Variants of an Antibody Fv Against a Single-Stranded DNA-Binding Protein

The target is a single-stranded DNA-binding protein from Nocardia, and the site studied here poses a mixed chemical problem. Its strands present a nonpolar surface that includes Phe9, Ala31, Val51 and Phe71, while the neighboring loops carry charge, with Glu13 and Glu69 close to Lys70. A binder must bury side chains against the first surface and still satisfy the second. The binder is an antibody Fv, a VH paired with a VL, and its residues are numbered sequentially along each chain. Nothing here was tested at the bench: the structures are computed, and so is every effect on binding.

Target sequence: MQTSQVKGFIIGEVNLGFTPKGLAYCHFPVAFSQSVKNKNTDEWEKTKNVVLNATAWGDLAEFIGEKFEKFTEIELSGIVYEDTYTGNDGEERKSLKIDVRTVSGPLPKRGGGSSNGGWDV

Starting binder sequence: VH: EVQLLESGGGLVQPGGSLRLSCAASGFLLDLLNLMWVRQAPGKGLEWVSGIIGDDSFKVYADSVKGRFTISRDNSKNTLYLQMNSLRAEDTAVYYCAYAYSSKSKDIIIVIWGQGTMVTVSS VL: DIQMTQSPSTLSASVGDRVTITCRASQSVYSELAWYQQKPGKAPKLLIYKASTLQSGVPSRFSGSGSGTEFTLTISSLQPDDFATYYCQQDYIFITFGQGTKVEIK

Predicted starting complex, target first:
């Protein structure tokens, strides 16, 4: 069994749901890119954007739905595979998916830093 | 008082370069969702580029990938778009935009600048 | 890319008419769909977000519905101020706009 480890950003809402028998699941898109240094500017540039359509099940799905939201970083591992769908134009297109096995790394921090207190009002 | 103000547009020849600026005032940029959107004369809206998170993820539309670079400068509270190898089809009004959503308050804030015109013509 | 297709491209209507504009996504965007109004020479104005939630300050004659791949913007009784171009926009995977629907007088 081969797994992939991914660190990226959740770019859409985490859609938590339950099957008729009560099994939790969630769906969310994760995006990441590879960066290379531009020799002319000596600055890092993105060279590729990759989106994985993530699915998680059971307690893991509930954990992700509770602790993660759109625009948070997430580090996860799972099985990556390709699926095919038909676009609005009738062309076949490919979708990269990941069946999530683990979530790792630091939990995302909530807001509530310097400016959010009621005392500023 | 909360505003985004674009600048740096103008007339440029094909193959040329231009840098657009978007200065925020009245708030510090929450740089989780900053973007550039353009509109060619008489045409619809086209998303160009965005920054997600603390500048760790930059995204580009296929039509500008490899030619445009989005960036920000927190010390100046300013978003940038560097445009290289400009083509006639890049002629448009360029808007910067910011979107914020608070899950706990079910609030969305969408702020658009006034736009700056870029004309690519010989 | 998620393609967004609006229908119709142009719509002629009279004051008081009920206007319906549809938007179809090439794959599910769940409820991450917004509607914008734009008048000539001005930046777009947000009307509806999360498919059906009315933005503050937007008149109640505007409403949105749908989820997944099919979405509808409805103006229950068209007013003179509503002649404009309308765009749908998804932000589930990056950002894509529909091509726009121009609502014209008559």
């Amino acid at each position: 069994m081969q797994t992939s480890q991914v660190k990226g950003f959740i770019i859409g809402e985490v859609n938590l749901g339950f099957t008729p028998k009560g099994l939790a699941y969630c769906h969310f898109p994760v995006a990441f890119s590879q960066s290379v240094k531009n020799k002319n500017t000596d600055e890092w540039e993105k060279t590729k954007n990759v989106v994985l359509n993530a699915t998680a099940w059971g307690d893991l799905a509930e954990f992700i739905g509770e602790k993660f939201e759109k625009f948070t970083e997430i580090e996860l591992s799972g099985i990556v595979y390709e699926d095919t769908y038909t676009g609005n134009d009738g062309e076949e297109r490919k979708s990269l998916k990941i069946d999530v096995r683990t979530v790792s790394g630091p939990l995302p921090k909530r807001g509530g830093g310097s400016s959010n207190g009621g005392w500023d009002v | 008082e909360v505003q985004l103000l674009e600048s740096g547009g103008g007339l440029v020849q094909p193959g040329g370069s231009l840098r657009l600026s978007c200065a925020a005032s009245g708030f510090l940029l929450d740089l989780l969702n900053l973007m550039w959107v353009r509109q060619a004369p008489g045409k619809g809206l086209e998303w160009v580029s965005g920054i997600i998170g603390d500048d760790s993820f930059k995204v580009y539309a296929d039509s500008v990938k490899g030619r445009f670079t989005i960036s920000r400068d927190n010390s100046k509270n300013t978003l940038y778009l560097q445009m290289n190898s400009l083509r006639a089809e890049d002629t448009a009004v360029y808007y910067c935009a910011y979107a914020y959503s608070s899950k706990s308050k079910d609030i969305i804030i969408v702020i658009w600048g006034q736009g700056t015109m870029v004309t690519v013509s010989s | 890319d998620i393609q967004m297709t609006q229908s119709p491209s142009t719509l002629s209507a009279s004051v008081g008419d009920r206007v319906t504009i549809t938007c179809r996504a090439s794959q599910s965007v769940y409820s991450e769909l917004a509607w914008y109004q734009q008048k000539p020479g001005k930046a777009p104005k947000l009307l509806i977000y999360k498919a059906s939630t009315l933005q503050s300050g937007v008149p109640s004659r505007f409403s949105g519905s749908g989820s997944g791949t099919e979405f509808t913007l409805t103006i229950s009784s068209l007013q003179p101020d509503d002649f404009a171009t309308y765009y749908c926009q998804q932000d589930y995977i990056f950002i894509t706009f529909g091509q726009g629907t121009k609502v014209e007088i008559k």

In the starting model, Phe57 in VH CDR2 lay against Phe9, Ala31, Phe32, Ser33 and Asn49 of the target, and Ile52 in the same loop covered Phe9 and Phe71. From VL CDR3, Phe94 reached Ile11, Ala31 and Val51, and Tyr92 met Gly12 and Pro29. Glu32 in VL CDR1 formed a salt bridge with Lys70. Each variant below was compared with the working design, meaning the best design up to that point.

1. VH p.Leu32Tyr + p.Ala99Gln was evaluated for its effect on binding to the target, and the predicted call is favorable. Both swaps entered the working design. Leu32, in CDR1, had no steady contact with the target, and neither did Tyr32. Ala99, in CDR3, had none either, whereas Gln99 made slight contact with the target's Phe71. So small a change does not explain the gain, and the two swaps were not separated.

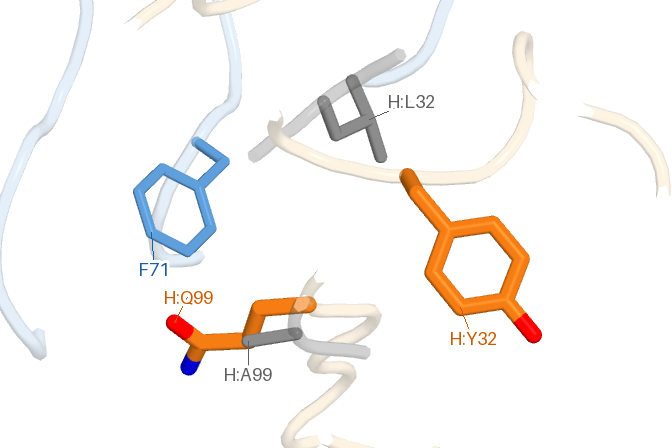
VH p.Leu32Tyr + p.Ala99Gln near Phe71 of the target, with the old side chains in gray, the new ones in orange and the target residue in blue. Here and below, any dashes link polar atoms that lie close in one sampled model; the text counts only contacts that most of the models share.

2. Once VH p.Ile52Val + p.Gly53Ser + p.Ser104Gly and VL p.Phe94Val were introduced, the interaction between binder and target was predicted to weaken greatly. The working design was kept. Ile52 had covered Phe9 and Phe71, and Phe94 had filled the space by Ile11, Ala31 and Val51; Gly53 and Ser104 had only grazed Phe9 and Glu69. The model could not place the variant reliably, so its new contacts cannot be read. Lost nonpolar bulk at VH 52 and VL 94 may have contributed, but the four swaps were made together.

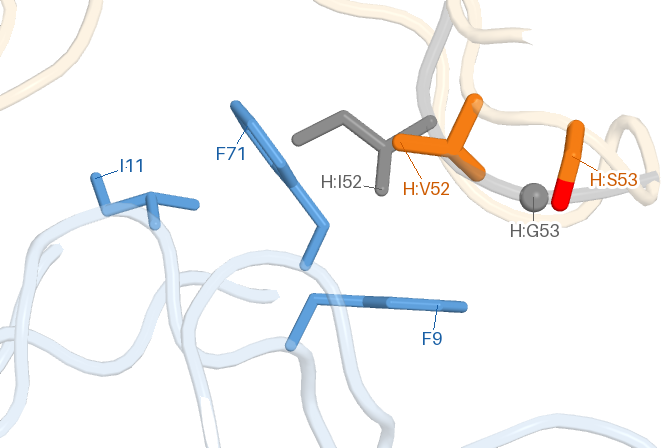
VH p.Ile52Val + p.Gly53Ser, shown with Phe9, Ile11 and Phe71 of the target.

3. Introducing VH p.Ser101Asp and VL p.Asp91Ser into the binder was predicted to increase its affinity for the target. Both swaps were carried forward. In VH CDR3, Ser101 had rested on Phe71, while Asp101 came near Glu13, a residue of like charge. In VL CDR3, Asp91 had held Lys70 through a salt bridge and a backbone hydrogen bond; Ser91 kept the backbone bond and replaced the salt bridge with a side-chain hydrogen bond. At the VL edge, Gln3 and Thr5 now bonded to Asn88, while Arg24 and Gln27 let go of Asn88 and Tyr85. These contacts do not account for the improvement.

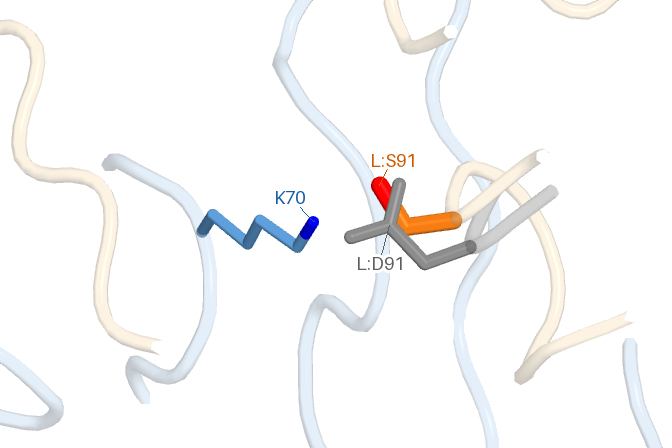
VL p.Asp91Ser beside Lys70 of the target.

4. With VH p.Asn33Met and VL p.Ile95Tyr, the binder may well bind the target just as before, according to the model. The swaps were not adopted. Met33, in CDR1, lay against Phe71 as Asn33 had. Tyr95, in VL CDR3, added only a light touch on the same phenylalanine, where Ile95 had no steady contact. At the VL edge, Gln3 and Thr5 lost their contacts with Asn88, while Arg24 and Ala25 regained that residue and Gln27 regained Tyr85. The likely reading is an even exchange.

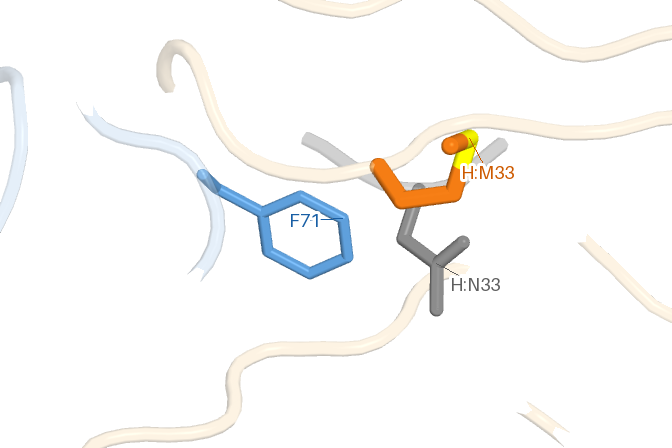
VH p.Asn33Met beside Phe71 of the target.

5. What the VH p.Leu29Pro + p.Leu31Asn + p.Asn33Met and VL p.Ile95Tyr variant does to binding, relative to the working design, is improve it, by prediction. All four swaps were carried forward. Leu31 had touched nothing steadily; Asn31 hydrogen-bonded to Glu69 and to the backbone of Lys70. Position 29 had no steady contact before or after. The binder also shifted, bringing Asp101 onto Lys70 and Phe71 and Lys103 into a salt bridge with Glu13. Because the Met33 and Tyr95 pair had already been tried alone without effect, the gain probably depends on Pro29, Asn31 or both, and the polar contacts of Asn31 offer a plausible reason.

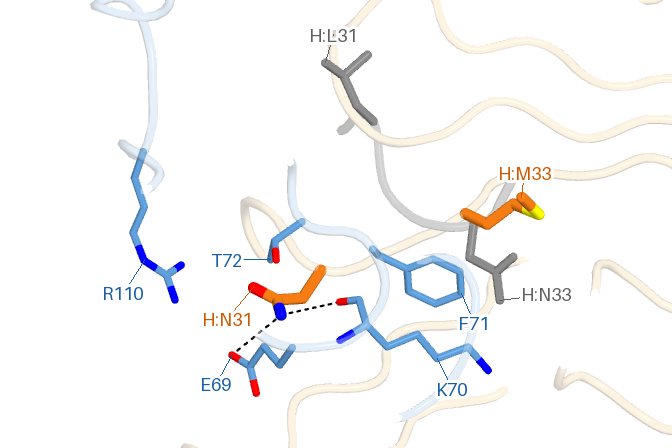
VH p.Leu31Asn + p.Asn33Met, with Glu69, Lys70, Phe71, Thr72 and Arg110 of the target.

6. VH p.Asp54Leu + p.Asp55Trp + p.Phe57Tyr + p.Gln99Leu was evaluated for its effect on binding to the target, and the predicted call is unfavorable. The working design stood. In CDR2, Tyr57 kept Phe9, Ala31 and Phe32 but lost Ser33 and Asn49. Leu54 and Trp55 found no steady partner, as the aspartates before them had not. Leu99 did settle on Phe71, which Gln99 had only brushed, yet Asp101 lost that residue and Val59 lost Asn49. Replacing two charged residues with nonpolar ones that the target did not cover may have been part of the cost.

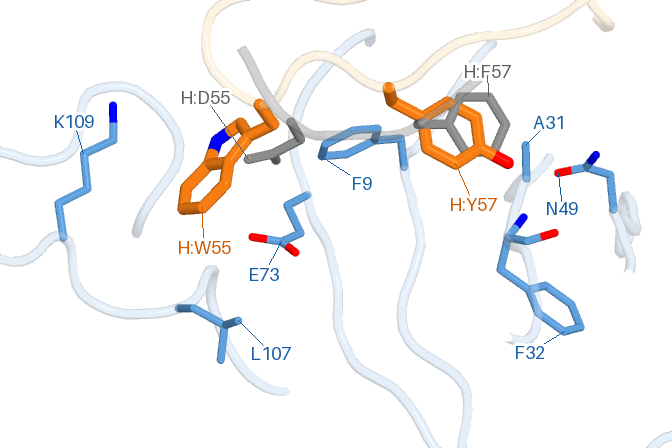
VH p.Phe57Tyr + p.Asp55Trp, with Phe9, Ala31, Phe32, Asn49, Glu73, Leu107 and Lys109 of the target.

7. Once VH p.Asp54Phe + p.Phe57Met + p.Lys105Gln and VL p.Phe94Tyr were introduced, the interaction between binder and target was predicted to persist unaltered. None of the swaps was kept. Met57 still covered Phe9, Ala31 and Phe32 but gave up Ser33 and Asn49, and Tyr94 held Ile11 and Val51 without Ala31. Phe54 found new contacts at Asn116 and Gly117, Gln105 grazed Gly111, and Ala24, Leu28 and Leu34 of VH met Trp119. Val59 lost Asn49. New nonpolar contacts may have offset the lost ones.

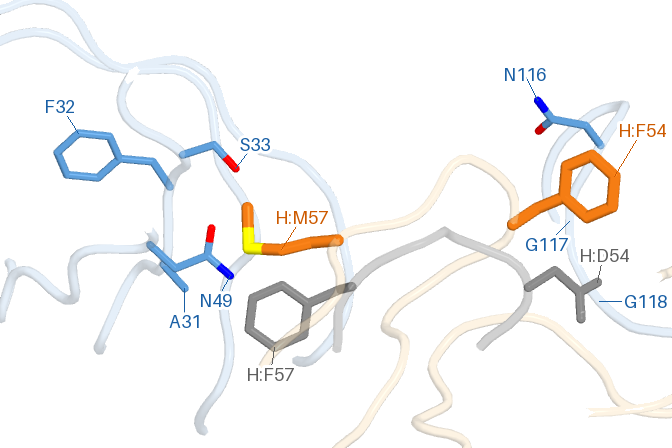
VH p.Phe57Met + p.Asp54Phe, with Ala31, Phe32, Ser33, Asn49, Asn116, Gly117 and Gly118 of the target.

8. Introducing VH p.Asp30Glu + p.Phe57Leu and VL p.Tyr30Asn + p.Tyr92Ile into the binder was predicted to decrease its affinity for the target. The working design was retained. VL Tyr30, in CDR1, had lain against Asn15 and His27; Asn30 kept only a trace of Asn15. Tyr92 had a firm hold on Gly12 and Pro29, where Ile92 made only faint contact. In VH, Asp30 had met Arg110, but Glu30 just grazed Lys109, and Leu57 kept Phe9, Ala31 and Phe32. Losing two aromatic rings from VL is a plausible cause, though not an isolated one.

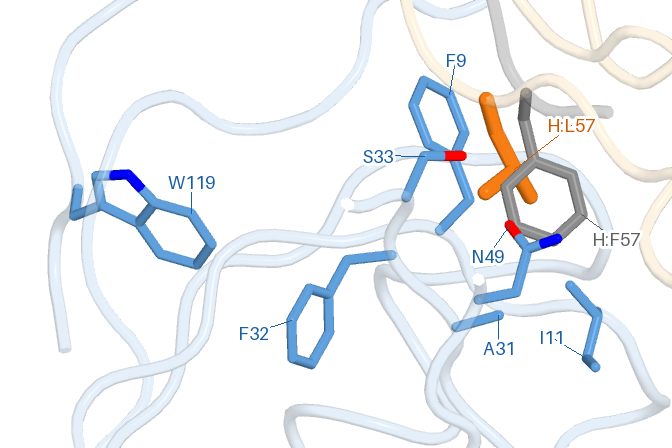
VH p.Phe57Leu, with Phe9, Ile11, Ala31, Phe32, Ser33, Asn49 and Trp119 of the target.

9. With VH p.Asp30Leu + p.Ile51Asp + p.Asp54Tyr and VL p.Tyr92Val, the binder may well bind the target far less avidly, the model suggests. The swaps were dropped. Asp30 had been in contact with Arg110 and Tyr92 with Gly12 and Pro29, while Ile51 and Asp54 had no steady target contact. No trustworthy placement emerged for the variant, so its new contacts are unknown. Loss of the aromatic ring at VL 92 may have mattered, but the other swaps cannot be excluded.

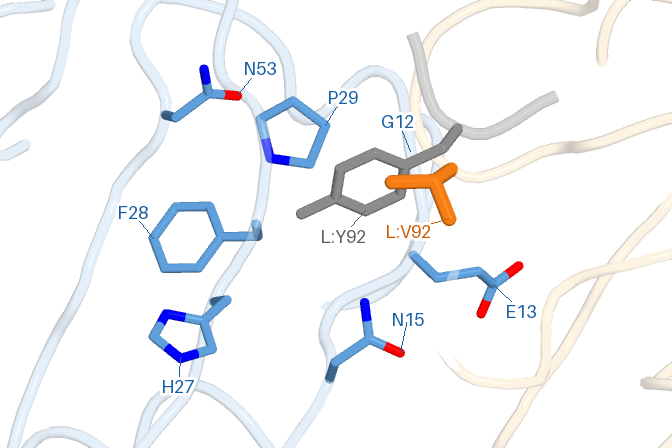
VL p.Tyr92Val, with Gly12, Glu13, Asn15, His27, Phe28, Pro29 and Asn53 of the target.

10. What the VH p.Gly53Arg and VL p.Tyr30Phe variant does to binding, relative to the working design, is essentially nothing, by prediction. Neither swap was taken up. Phe30 held Asn15 and His27 just as Tyr30 had, which suggests that the ring matters more here than its hydroxyl. Arg53, in VH CDR2, gained contact with Phe9, and VL Tyr92 reached Phe28, but these additions brought no predicted benefit.

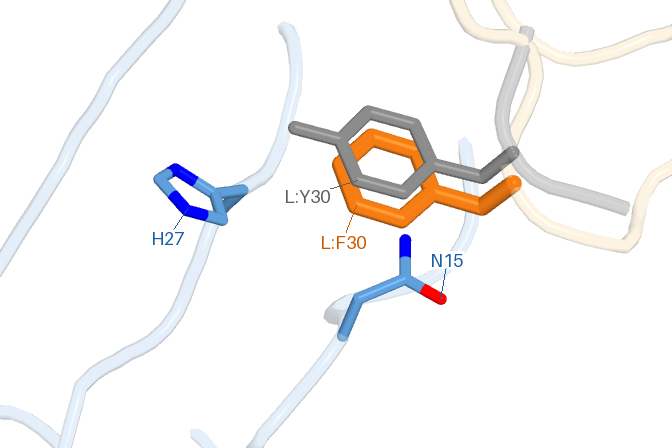
VL p.Tyr30Phe beside Asn15 and His27 of the target.

11. VH p.Ile52Thr + p.Phe57Asp + p.Val59Leu and VL p.Glu32Asp was evaluated for its effect on binding to the target, and the predicted call is strongly unfavorable. The working design was unchanged. Asp57 kept only Phe9 from the wide contact of Phe57, and Thr52 kept Phe9 but lost Phe71. Leu59 still met Asn49. In VL, Asp32 kept its hydrogen bond to the backbone of Glu13 but lost the salt bridge with Lys70. The binder shifted, and Ser91 lost its backbone bond to Lys70. A negative charge placed against a nonpolar surface is a likely contributor.

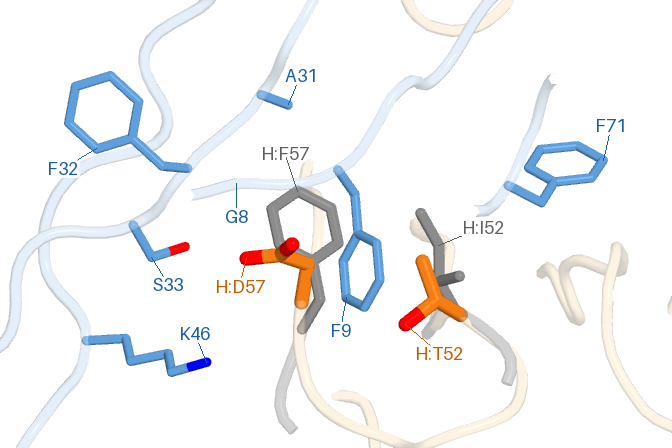
VH p.Phe57Asp + p.Ile52Thr, with Gly8, Phe9, Ala31, Phe32, Ser33, Lys46 and Phe71 of the target.

12. Once VH p.Asn31Ser + p.Asp55Ala and VL p.Lys50Gln + p.Ser91Tyr were introduced, the interaction between binder and target was predicted to weaken. The swaps were set aside. Asn31 had bonded to Glu69 and the backbone of Lys70, whereas Ser31 only grazed that area. Gln50, in VL CDR2, replaced a salt bridge to Glu13 with a hydrogen bond, and Tyr91 kept the backbone bond to Lys70 but lost the side-chain one. Position 55 remained without contact. New bonds from VL Gln3, Thr5 and Arg24 to Asn88 did not compensate. Weaker polar pairing in several places is the probable reason.

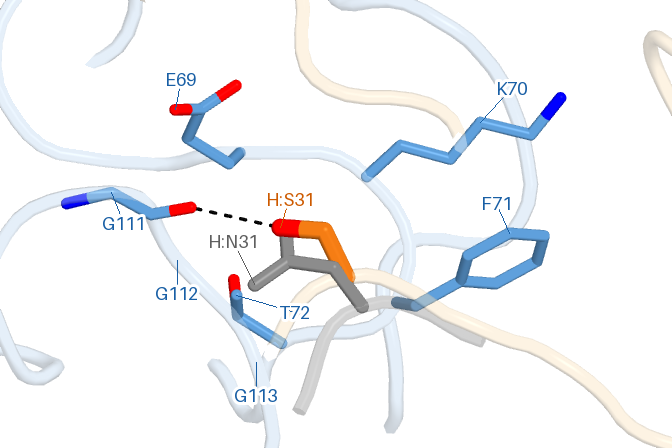
VH p.Asn31Ser, with Glu69, Lys70, Phe71, Thr72, Gly111, Gly112 and Gly113 of the target.

13. Introducing VH p.Ile51Leu and VL p.Tyr30Arg + p.Phe94Ile + p.Tyr95Leu into the binder was predicted to decrease its affinity for the target greatly. The working design remained in place. Ile94 touched only Ile11, losing Ala31 and Val51. Arg30 kept Asn15 but not His27, and Leu95 lost the light touch on Phe71. Nearby, Tyr92 lost Gly12 and Ile93 lost Ile11. Position 51 had no steady contact either way. Removing three aromatic rings from VL may explain much of the drop.

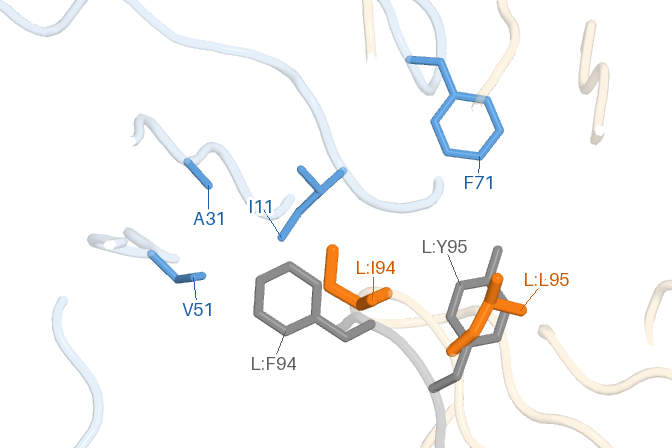
VL p.Phe94Ile + p.Tyr95Leu, with Ile11, Ala31, Val51 and Phe71 of the target.

14. With VH p.Asn31Arg + p.Asp54Asn + p.Lys105Leu and VL p.Phe94Ile, the binder may well bind the target less avidly, by the model's estimate. No swap was retained. Arg31 formed a salt bridge with Glu69, touched Thr72 and bonded to the backbone of Lys109, but lost the backbone of Lys70. Leu105 reached Gly111, and Asn54 touched nothing steadily. In VL, Ile94 again kept only Ile11, and Ile93 lost that residue. The poorer nonpolar contact at VL 94 may have outweighed the new salt bridge.

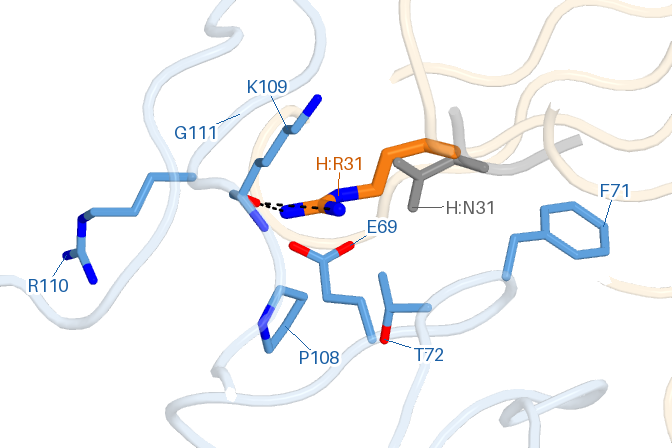
VH p.Asn31Arg, with Glu69, Phe71, Thr72, Pro108, Lys109, Arg110 and Gly111 of the target.

15. What the VH p.Asn31Leu + p.Tyr32Leu and VL p.Ser91Asp + p.Phe94Gly variant does to binding, relative to the working design, is reduce it sharply, by prediction. The working design was kept. Leu31 traded its polar bonds for contact with Arg110, and Leu32 lost a faint touch on Phe71. Asp91 regained a salt bridge with Lys70, but Gly94 had no side chain to offer Ile11, Ala31 and Val51. The binder shifted, and Lys103 lost its salt bridge with Glu13. The emptied space at VL 94 is a plausible contributor among four swaps.

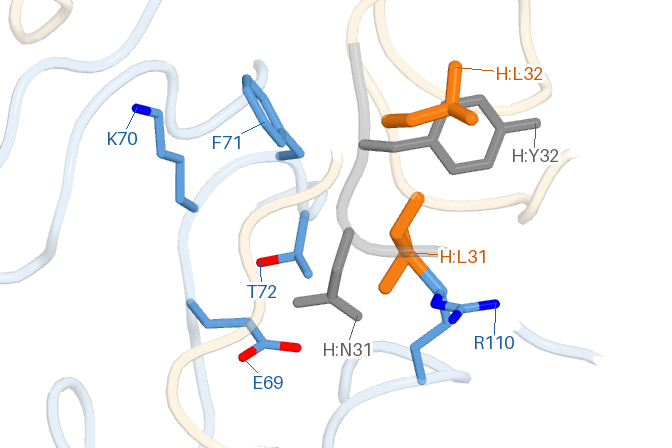
VH p.Asn31Leu + p.Tyr32Leu, with Glu69, Lys70, Phe71, Thr72 and Arg110 of the target.

16. VH p.Ser56Trp + p.Phe57Leu was evaluated for its effect on binding to the target, and the predicted call is neutral. The swaps were not adopted. Ser56 had grazed Ser33 and Lys46, while Trp56 lay against Phe9. Leu57 kept Phe9, Ala31 and Phe32 but lost Ser33 and Asn49, and Val59 also lost Asn49. The added aromatic contact may have balanced what was given up.

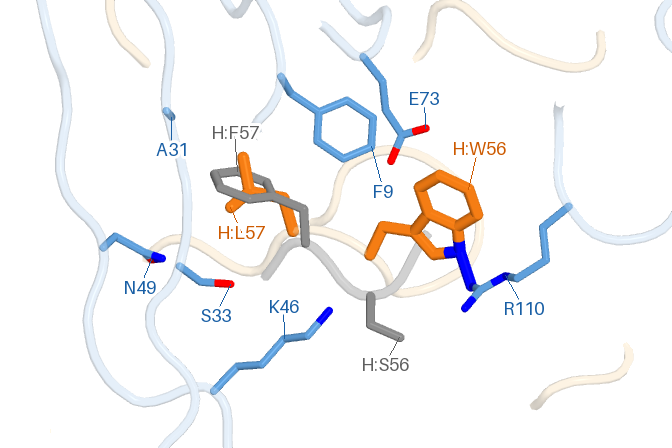
VH p.Phe57Leu + p.Ser56Trp, with Phe9, Ala31, Ser33, Lys46, Asn49, Glu73 and Arg110 of the target.

17. Once VH p.Asp54Gly + p.Lys103Arg was introduced, the interaction between binder and target was predicted to persist unaltered. The working design did not change. Arg103, in CDR3, kept the salt bridge with Glu13 and the backbone bond to Glu69, and added bonds to the backbones of Gly65 and Phe68. Gly54, like Asp54, had no steady contact, and Val59 lost Asn49. Preserving the positive charge at 103 probably accounts for much of the tolerance.

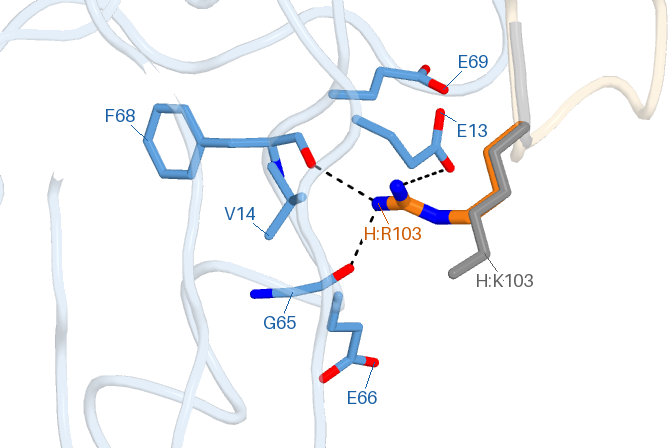
VH p.Lys103Arg, with Glu13, Val14, Gly65, Glu66, Phe68 and Glu69 of the target.

The best design overall was therefore the one reached with the Pro29, Asn31, Met33 and Tyr95 swaps, added to Tyr32, Gln99 and Asp101 in VH and Ser91 in VL. It is predicted to bind far better than the starting binder.

Final binder sequence: VH: EVQLLESGGGLVQPGGSLRLSCAASGFLPDNYMLMWVRQAPGKGLEWVSGIIGDDSFKVYADSVKGRFTISRDNSKNTLYLQMNSLRAEDTAVYYCAYQYDSKSKDIIIVIWGQGTMVTVSS VL: DIQMTQSPSTLSASVGDRVTITCRASQSVYSELAWYQQKPGKAPKLLIYKASTLQSGVPSRFSGSGSGTEFTLTISSLQPDDFATYYCQQSYIFYTFGQGTKVEIK

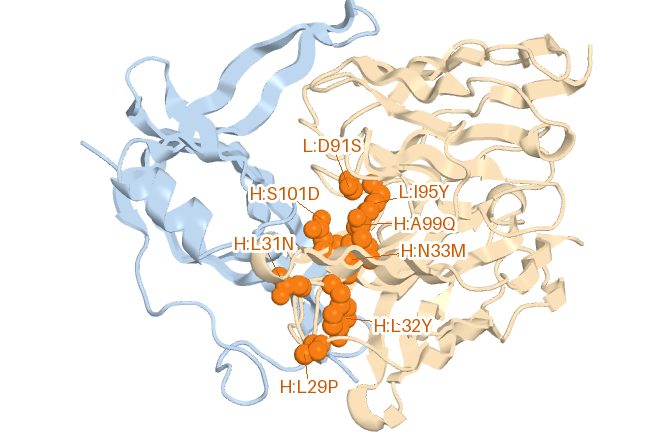
The whole final complex, with the target in pale blue, the binder in pale orange and the side chains that differ from the start as orange spheres.

What this target wants, as far as the predictions show, is a nonpolar core with well-placed polar contacts around it. VH 57 carries much of that core and favors a sizeable nonpolar side chain: Phe served best, Leu and Met appeared in neutral variants, and Asp appeared in a strongly unfavorable one. Ile at VH 52 is worth keeping, since Val and Thr each came with large predicted losses, though never alone. VL 94 favors an aromatic residue; Tyr was tolerated, while Val, Ile and Gly all appeared in weakened variants. Aromatic rings also seem to suit VL 30, where Phe matched Tyr, and VL 92.

Around the core, the predictions favor Asn at VH 31, facing Glu69 and Lys70; Ser, Arg and Leu there all came in weaker combinations. A positive charge suits VH 103, opposite Glu13, and probably VL 50 as well. Glu at VL 32 and Ser at VL 91 both engage Lys70 in the final model. VH 54 looks permissive, since Phe and Gly appeared there in neutral variants. The main things to avoid are charge against the nonpolar strands, shrinking the side chains at VH 52 or VL 94, and trusting a new salt bridge to make up for lost nonpolar contact. Most swaps were tried in groups, so these preferences are best treated as hypotheses to test one position at a time.